# Changing a nanobody's side chains against a RiboL-PSP-HEPN domain

The target is a RiboL-PSP-HEPN domain-containing protein from Rhodobacterales, possibly just one domain of it: MFSVTIVATYESIIKETLIEYAGRFHSKYQSHVEGDFSKMNARISLDNLKAYSIQFGLAPWRDADAPRNATTFHKVLHLDRPIIERRFRKDLAASYGNLFRWRNDYAHERTASTTFGEVYESHRVGQYVIRAFVKAFEQG

The starting binder is a 116-residue nanobody: EVQLVESGGGLVQAGGSLRLSCAASGSISSALEVGWYRQAPGKQRVVVASITGFGIPNYSNSVKGRFTISRDNAKNTVYLQMNSLKPEDTAVYYCWLISEDLEDYWGQGTQVTVSS

Here is the predicted structure of the unmutated complex.
Amino acid sequence: MFSVTIVATYESIIKETLIEYAGRFHSKYQSHVEGDFSKMNARISLDNLKAYSIQFGLAPWRDADAPRNATTFHKVLHLDRPIIERRFRKDLAASYGNLFRWRNDYAHERTASTTFGEVYESHRVGQYVIRAFVKAFEQG
Amino acid sequence: EVQLVESGGGLVQAGGSLRLSCAASGSISSALEVGWYRQAPGKQRVVVASITGFGIPNYSNSVKGRFTISRDNAKNTVYLQMNSLKPEDTAVYYCWLISEDLEDYWGQGTQVTVSS
């Protein structure tokens, strides 16, 4: 139940972030992005977010050891991840991904074996993926 | 530095209600999480309720259905509505906040006493 609400909140924030960013350049581009998201439920896996950062043209991460095609979103996430994981003692990527798995389990089988406490703790950590995305796009 | 000031505690009869308030010196909309812990005499401080910056609330099992956390970002205030109070709810209630920089801030606490 709460995983559905959390994921919907994350999806809304991601859509708003991309639409707002596109609007900095031209209102026609903003309308195009709005149209794209109105026609589909945006996939917002960590890989999808990384792909959006490339697609929308965020500045590249230029350090010599940076991953290929990495953007400032990849850099922000890279820098924040160890701090967040130490603070909460949970894996960031797993926490983020579990929310979607639990949302999907509930929608498909209604018998997902998770507690509200586990969903809440995963949100406490997984929200940092969303915050990093917003931060990267605000800087760009 | 965020300062947190609790109010609204007091003595109340079992079955009664209280509303706690916590005023923050900084914006709570940017905070990662705000909420309430309580500490009964001789016991550890434990979470009662919390709410993330995205508006997602969490409650301990002992208060679900009786307590409601809410926030007013314009007033930089978080509230705890406590209904159907029981003697076991007697504790010092602490407002708590995690900033976006991952710093913890605590209020000084407000006493809640529930008489039978």

The site is a helical surface where the target's Tyr120 and Tyr128 lie among isoleucines, phenylalanines, His123 and several arginines. All three of the binder's CDR loops reach it. Residues are numbered sequentially along each chain, without an antibody numbering scheme.

Every structure and outcome here is a computational prediction, and none comes from an assay. Each round changes the parent, meaning the best design so far.

## Round 1: Ser50 to Tyr

Tyrosine in place of Ser50, in CDR2, gives a poorer predicted binder. The small serine hydrogen-bonds to the target's Tyr120, whereas the variant cannot be placed with confidence. A large ring probably has too little room here. The starting design remains the parent.

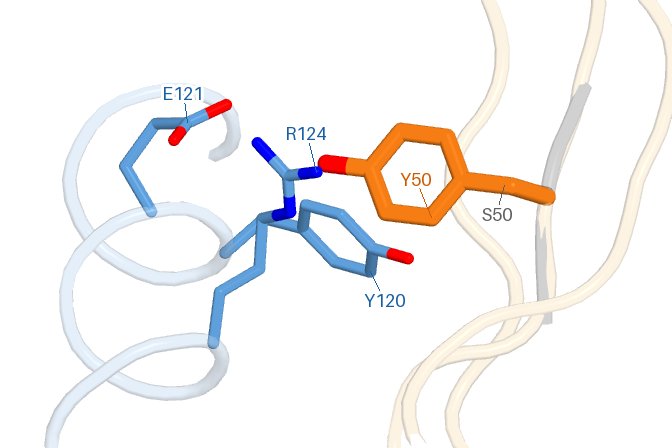
Tyrosine in place of Ser50, overlaid on the parent's pose near target Tyr120, Glu121 and Arg124, with the old side chain gray, the new one orange and target residues blue. These views use one predicted model apiece and draw its polar contacts as dashes; some don't hold up in repeat predictions, and the text doesn't count them.

## Round 2: Leu32 to Trp, Glu33 to Phe

With tryptophan in place of Leu32 and phenylalanine in place of Glu33, both in CDR1, predicted affinity decreases. Leu32 rests against target Tyr128 and Arg131, while Glu33 hydrogen-bonds to target Tyr120 and forms a salt bridge with Arg124. No reliable pose emerges. Added bulk or lost charge could be responsible, and both changes are dropped.

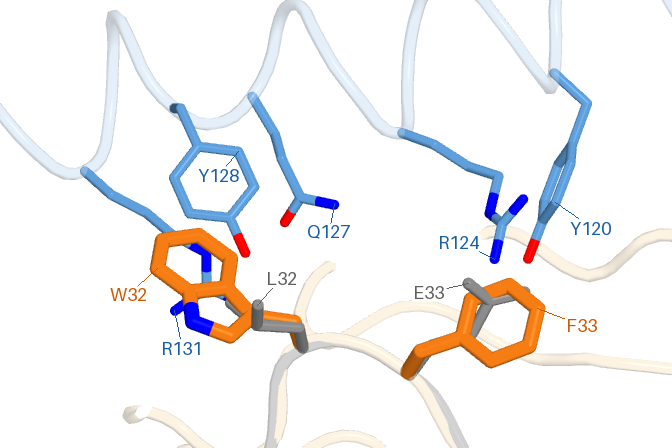
Trp32 and Phe33 overlaid on the parent's pose, near target Tyr120, Arg124, Tyr128 and Arg131.

## Round 3: Ile51 to Gln, Thr52 to Asn

Glutamine in place of Ile51 and asparagine in place of Thr52 bring a predicted loss. Ile51 only grazes the target, but Thr52 touches target Tyr120 and His123 and hydrogen-bonds to the histidine. Asparagine stays polar but lacks threonine's methyl group. The variant's placement is uncertain, leaving the cause open, and the parent stays.

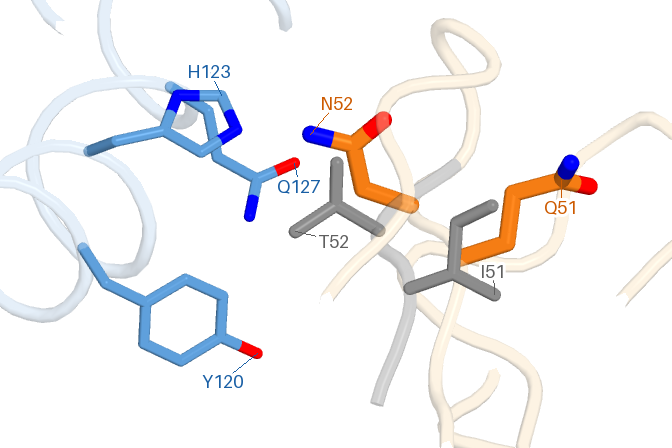
Gln51 and Asn52 with target Tyr120, His123 and Gln127.

## Round 4: Leu32 to Val

With valine in place of Leu32, the nanobody is predicted to bind more tightly. Leucine meets target Tyr128 and Arg131, and valine keeps only the tyrosine in this model. Fewer contacts do not explain an improvement, though a compact side chain may let CDR1 settle more easily. This becomes the parent.

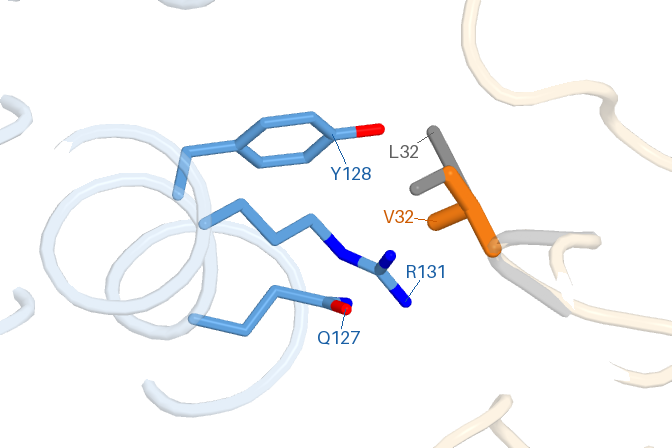
Valine in place of Leu32, beside target Gln127, Tyr128 and Arg131.

## Round 5: Ser50 to Asn, Ile51 to Leu, Pro57 to Ile

Asparagine in place of Ser50, leucine in place of Ile51 and isoleucine in place of Pro57 together increase predicted affinity. Position 50 trades its hydrogen bond with target Tyr120 for close packing against it. Positions 51 and 57 remain peripheral, and the binder's Leu102 loses target Phe88. These contacts offer no clear explanation. All three changes carry forward.

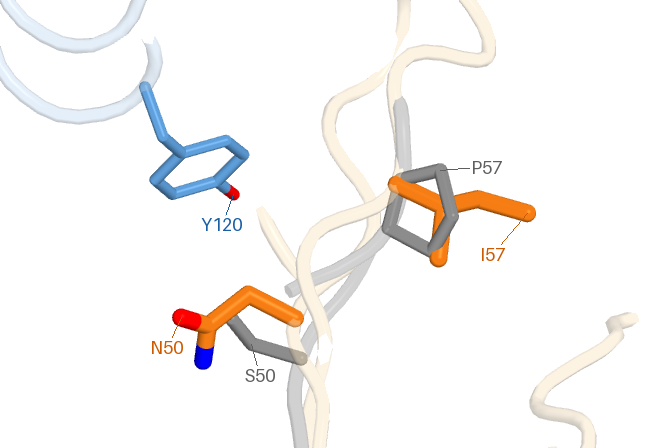
Asn50 and Ile57 with target Tyr120.

## Round 6: Ala31 to Ile, Leu51 to Ile

Isoleucine in place of both Ala31 and Leu51 leaves predicted affinity about the same. Before and after, position 31 only brushes target Arg131 and position 51 target Tyr120, which may be why the changes matter so little. The binder's Leu102 picks up target Ile84, without evident benefit. The parent is retained.

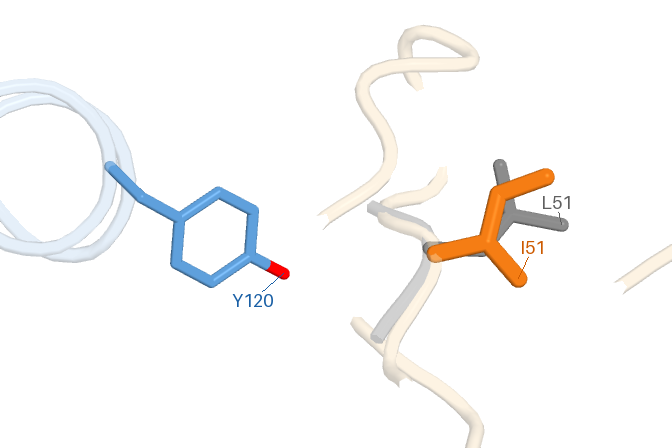
Isoleucine in place of Leu51, near target Tyr120.

## Round 7: Ile57 to Met, Asp104 to Glu

Methionine in place of Ile57 and glutamate in place of Asp104 make a poorer predicted binder. Position 57 stays marginal, and position 104 keeps its salt bridge with target Arg87. However, the binder's Leu102 no longer lies against that arginine. The longer acid may shift CDR3, though it is not tested alone. Neither change is kept.

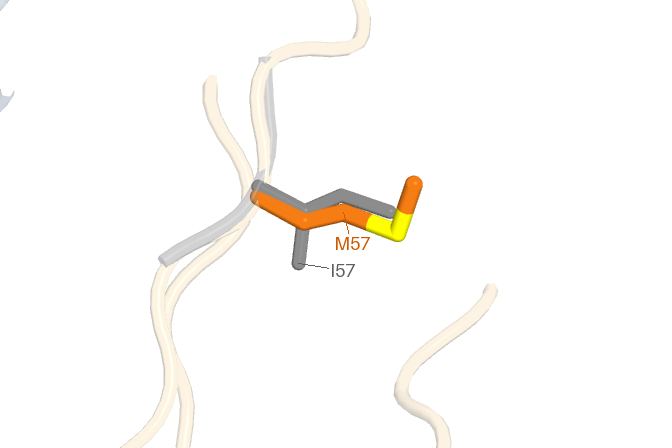
Methionine in place of Ile57, with no target residue close enough to be drawn.

## Round 8: Ile56 to Leu

Leucine in place of Ile56 decreases predicted affinity. Isoleucine nestles among target Phe2, Ile6, Tyr120 and His123; leucine gives up Phe2 and Tyr120 and reaches Thr9. The binder gains hydrogen bonds elsewhere, but its Val32 loses target Tyr128 and its Phe54 loses target His123. Moving the side chain's branch point seems to disturb the wider fit, so Ile56 stays.

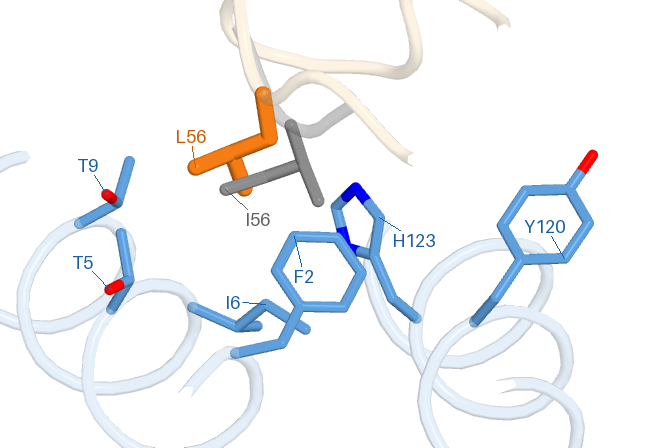
Leucine in place of Ile56, among target Phe2, Ile6, Thr9, Tyr120 and His123.

## Round 9: Asn58 to Phe, Ile98 to Leu

Phenylalanine in place of Asn58 and leucine in place of Ile98 yield a predicted gain. Position 58 keeps target Tyr120 and adds Gly117, where the absence of a side chain can leave room for a ring. In CDR3, Ile98 only skims target Arg87, whereas Leu98 meets Phe88. Either new nonpolar contact could help, and the pair joins the parent.

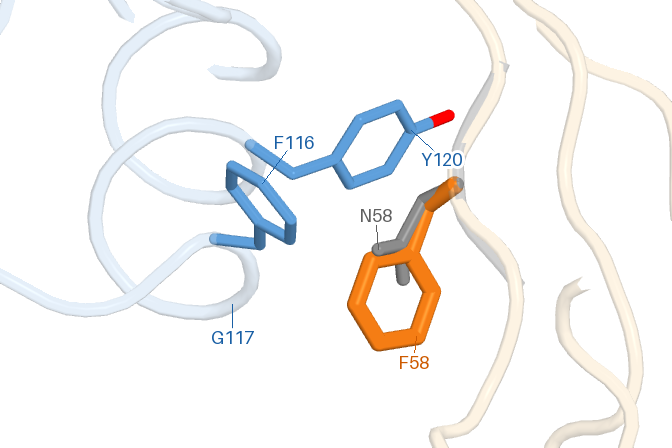
Phenylalanine in place of Asn58, beside target Phe116, Gly117 and Tyr120.

## Round 10: Thr52 to Glu, Phe54 to Met, Leu102 to Thr

With glutamate in place of Thr52, methionine in place of Phe54 and threonine in place of Leu102, the design is predicted to bind far more weakly. The parent's Phe54 fills a pocket lined by target Tyr10, Ile13, His123, Gln127, Ile130 and Arg131. Its Thr52 holds target His123, and its Leu102 covers target Arg87 and Tyr128. Altering all three leaves no dependable pose, and the set is discarded.

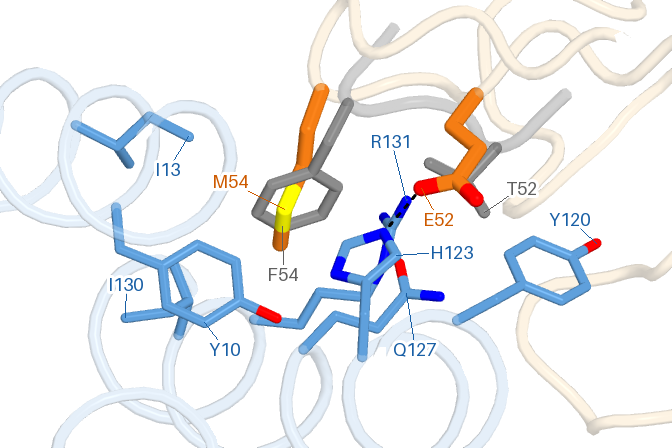
Glu52 and Met54 with target Tyr10, Ile13, Tyr120, His123 and Ile130.

## Round 11: Asn50 to Ser, Ile56 to Arg

Serine in place of Asn50 and arginine in place of Ile56 cause a large predicted loss. The parent uses both positions against target Tyr120, and the variant has no trustworthy placement. Because serine is tolerated in the starting design, suspicion falls on the long, charged arginine near the target's nonpolar Phe2 and Ile6. The parent stands.

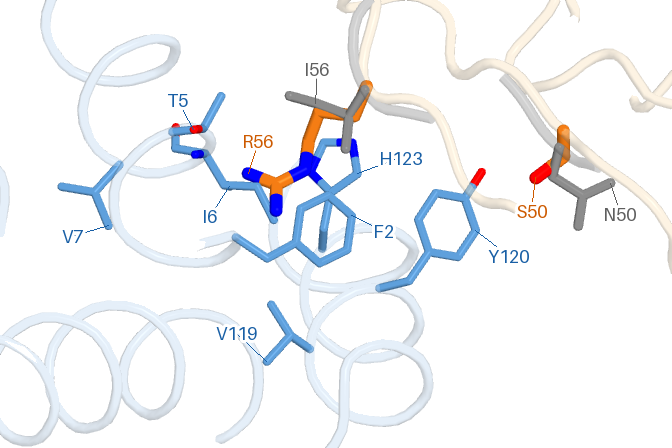
Ser50 and Arg56 overlaid on the parent's pose, near target Phe2, Ile6, Tyr120 and His123.

## Round 12: Glu33 to Gln, Phe58 to Asn, Leu98 to Ile

Glutamine in place of Glu33, asparagine in place of Phe58 and isoleucine in place of Leu98 sharply decrease predicted affinity. The last two undo round 9, so this is the round 5 design with Glu33 neutralized. That design has a defined pose and this one does not, suggesting that the salt bridge to target Arg124 matters. Nothing carries forward.

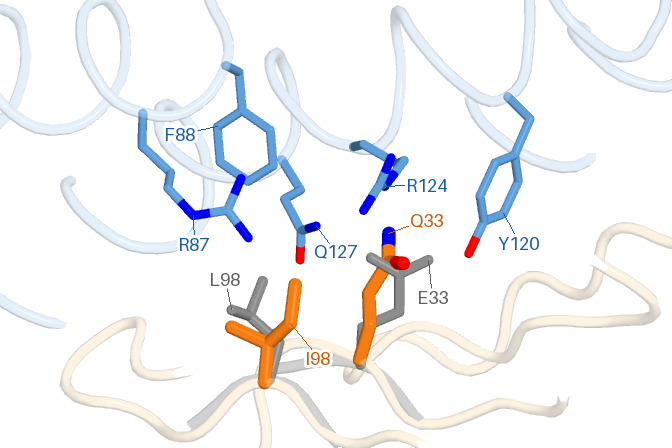
Gln33 and Ile98 overlaid on the parent's pose, near target Arg87, Phe88, Tyr120 and Arg124.

## Round 13: Val32 to Phe, Thr52 to Gln, Ile56 to Phe

Phenylalanine in place of both Val32 and Ile56, with glutamine in place of Thr52, makes a much poorer predicted binder. Phe32 touches target Tyr128 and Arg131, as valine does in the current parent. Gln52 loses the hydrogen bond to target His123, and Phe56 exchanges target Phe2 and Tyr120 for Thr5 and Thr9. The binder's Glu33 also lets go of Tyr120, although its Asn50 gains a hydrogen bond there. The larger side chains appear to loosen the fit, and none is kept.

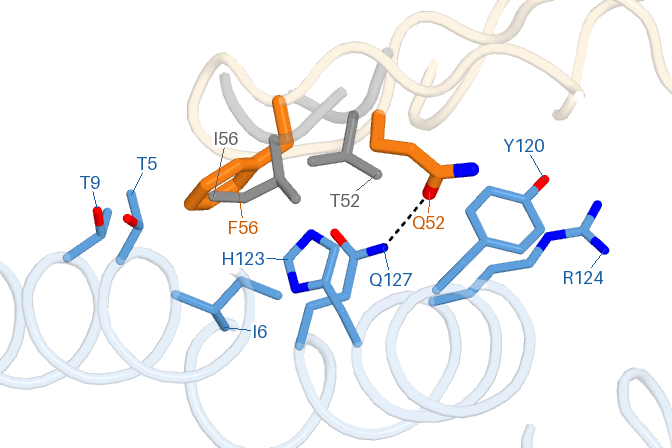
Gln52 and Phe56 with target Thr5, Ile6, Thr9, Tyr120 and His123.

## Round 14: Asn50 to Val, Phe54 to Glu, Ile57 to Tyr

Predicted affinity falls steeply with valine in place of Asn50, glutamate in place of Phe54 and tyrosine in place of Ile57. No convincing complex is found. Asn50 normally lies against target Tyr120 and Ile57 hardly engages. Putting a charge into Phe54's largely hydrophobic pocket is a plausible cause, though not isolated. The parent is unchanged.

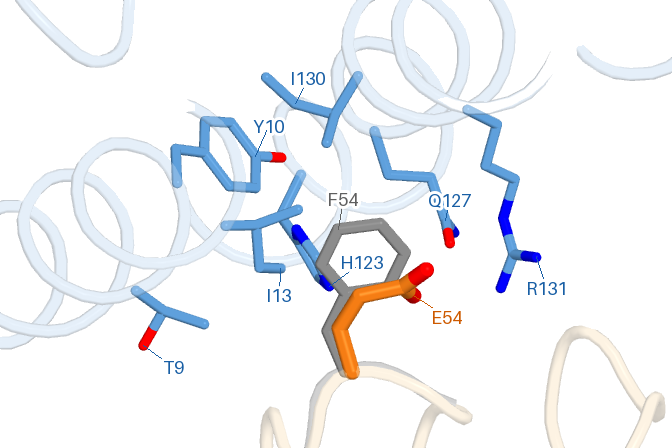
Glutamate in place of Phe54, overlaid on the parent's pose near target Tyr10, Ile13, Ile130 and Arg131.

## Round 15: Phe54 to Gly

Glycine in place of Phe54 produces a large predicted loss. The ring that spans target Tyr10, Ile13 and Ile130 is gone, and the binder can no longer be positioned reliably. This single change marks Phe54 as a likely anchor, since glycine would leave the pocket empty and make the loop more flexible. Phe54 stays.

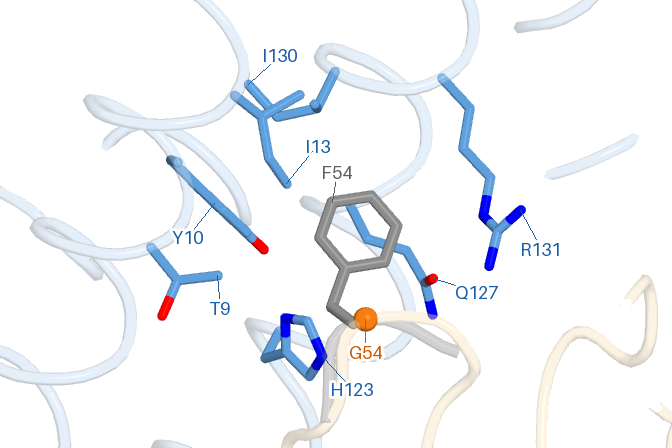
Glycine in place of Phe54, overlaid on the parent's pose near target Tyr10, Ile13, His123 and Ile130.

## Round 16: Val32 to Leu, Glu33 to Gln, Phe58 to Gln

With leucine in place of Val32 and glutamine in place of both Glu33 and Phe58, the nanobody is predicted to bind much more weakly. The changes reverse round 4, remove the charge facing target Arg124 and take the ring away from target Gly117 and Tyr120. Each could contribute, and the pose is too uncertain to separate them. All are dropped.

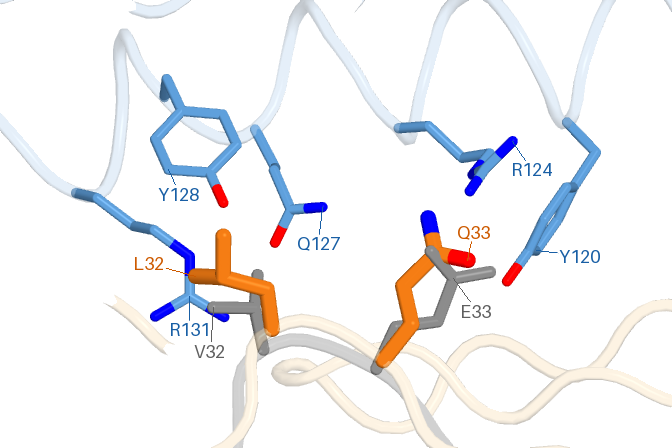
Leu32 and Gln33 overlaid on the parent's pose, near target Tyr120, Arg124, Tyr128 and Arg131.

## Round 17: Gly53 to Arg, Phe54 to Pro, Ile57 to Val

Arginine in place of Gly53, proline in place of Phe54 and valine in place of Ile57 give a far poorer predicted binder. Positions 53 and 57 make only glancing contacts in the parent, and the variant's placement is unresolved. Losing the Phe54 ring may be enough, while Arg53 could also repel target Arg131. The parent remains.

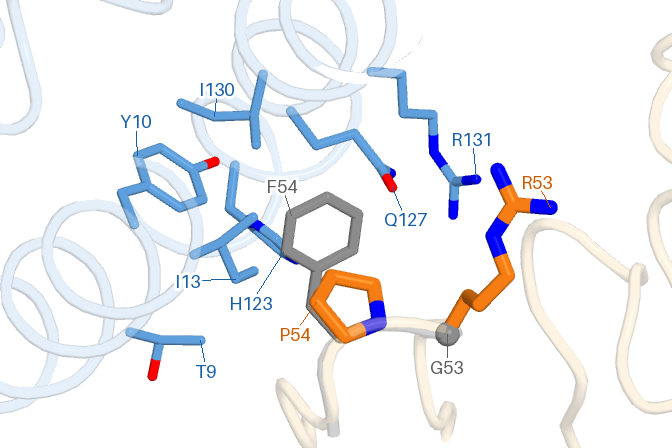
Arg53 and Pro54 overlaid on the parent's pose, near target Tyr10, Ile13, Gln127 and Arg131.

## Round 18: Val32 to Leu, Thr52 to Asn

Leucine in place of Val32 and asparagine in place of Thr52 greatly decrease predicted affinity. Leu32 keeps target Tyr128 but loses Arg131. Asn52 preserves the hydrogen bond to target His123 but no longer touches Tyr120, and the binder's Leu98 loses target Phe88. Keeping that hydrogen bond apparently cannot make up for poorer packing. Neither change is adopted.

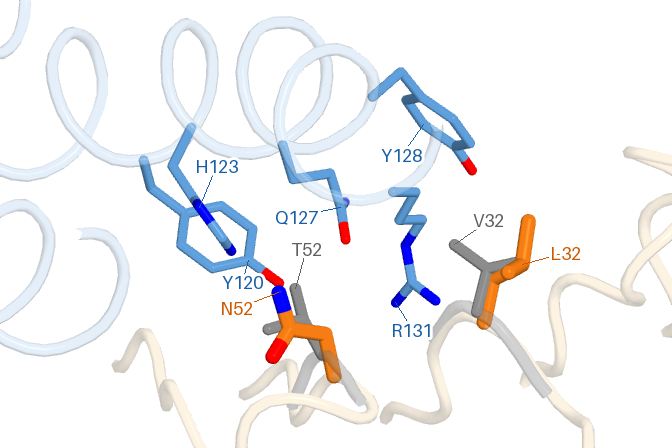
Leu32 and Asn52 with target Tyr120, His123, Tyr128 and Arg131.

## What this target wants from a binder

The best design is the one from round 9: EVQLVESGGGLVQAGGSLRLSCAASGSISSAVEVGWYRQAPGKQRVVVANLTGFGIIFYSNSVKGRFTISRDNAKNTVYLQMNSLKPEDTAVYYCWLLSEDLEDYWGQGTQVTVSS

It carries Val32, Asn50, Leu51, Ile57, Phe58 and Leu98. It is a far better predicted binder than the starting nanobody, though its modelled interface is only moderately confident.

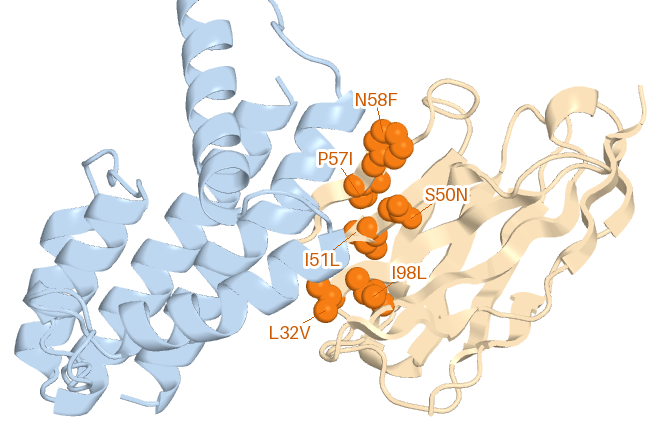
The whole final complex, with the target pale blue, the binder pale orange and side chains that differ from the start as orange spheres.

The predictions favor a CDR2 built around Phe54, whose ring fills the pocket by target Tyr10, Ile13 and Ile130. Beside it, they favor the compact, branched Ile56 and Thr52, both touching target Tyr120 and His123, with threonine supplying a hydrogen bond. Position 50 suits a small polar residue such as asparagine.

In CDR1, the models prefer valine to leucine at position 32, against target Tyr128, and a negative charge at 33, facing target Arg124. In CDR3, the best design meets target Arg87 with Asp104 and nonpolar Leu102. Phe58 and Leu98 are favored as a pair, adding nonpolar contact with target Gly117 and Phe88. Positions 31 and 51 appear to tolerate modest nonpolar changes.

The predictions argue against removing the ring at 54, neutralizing Glu33, placing a bulky aromatic at 50, or reshaping 52 and 56. Around the target's Tyr120, even a change as conservative as leucine in place of the binder's Ile56 lowers predicted affinity.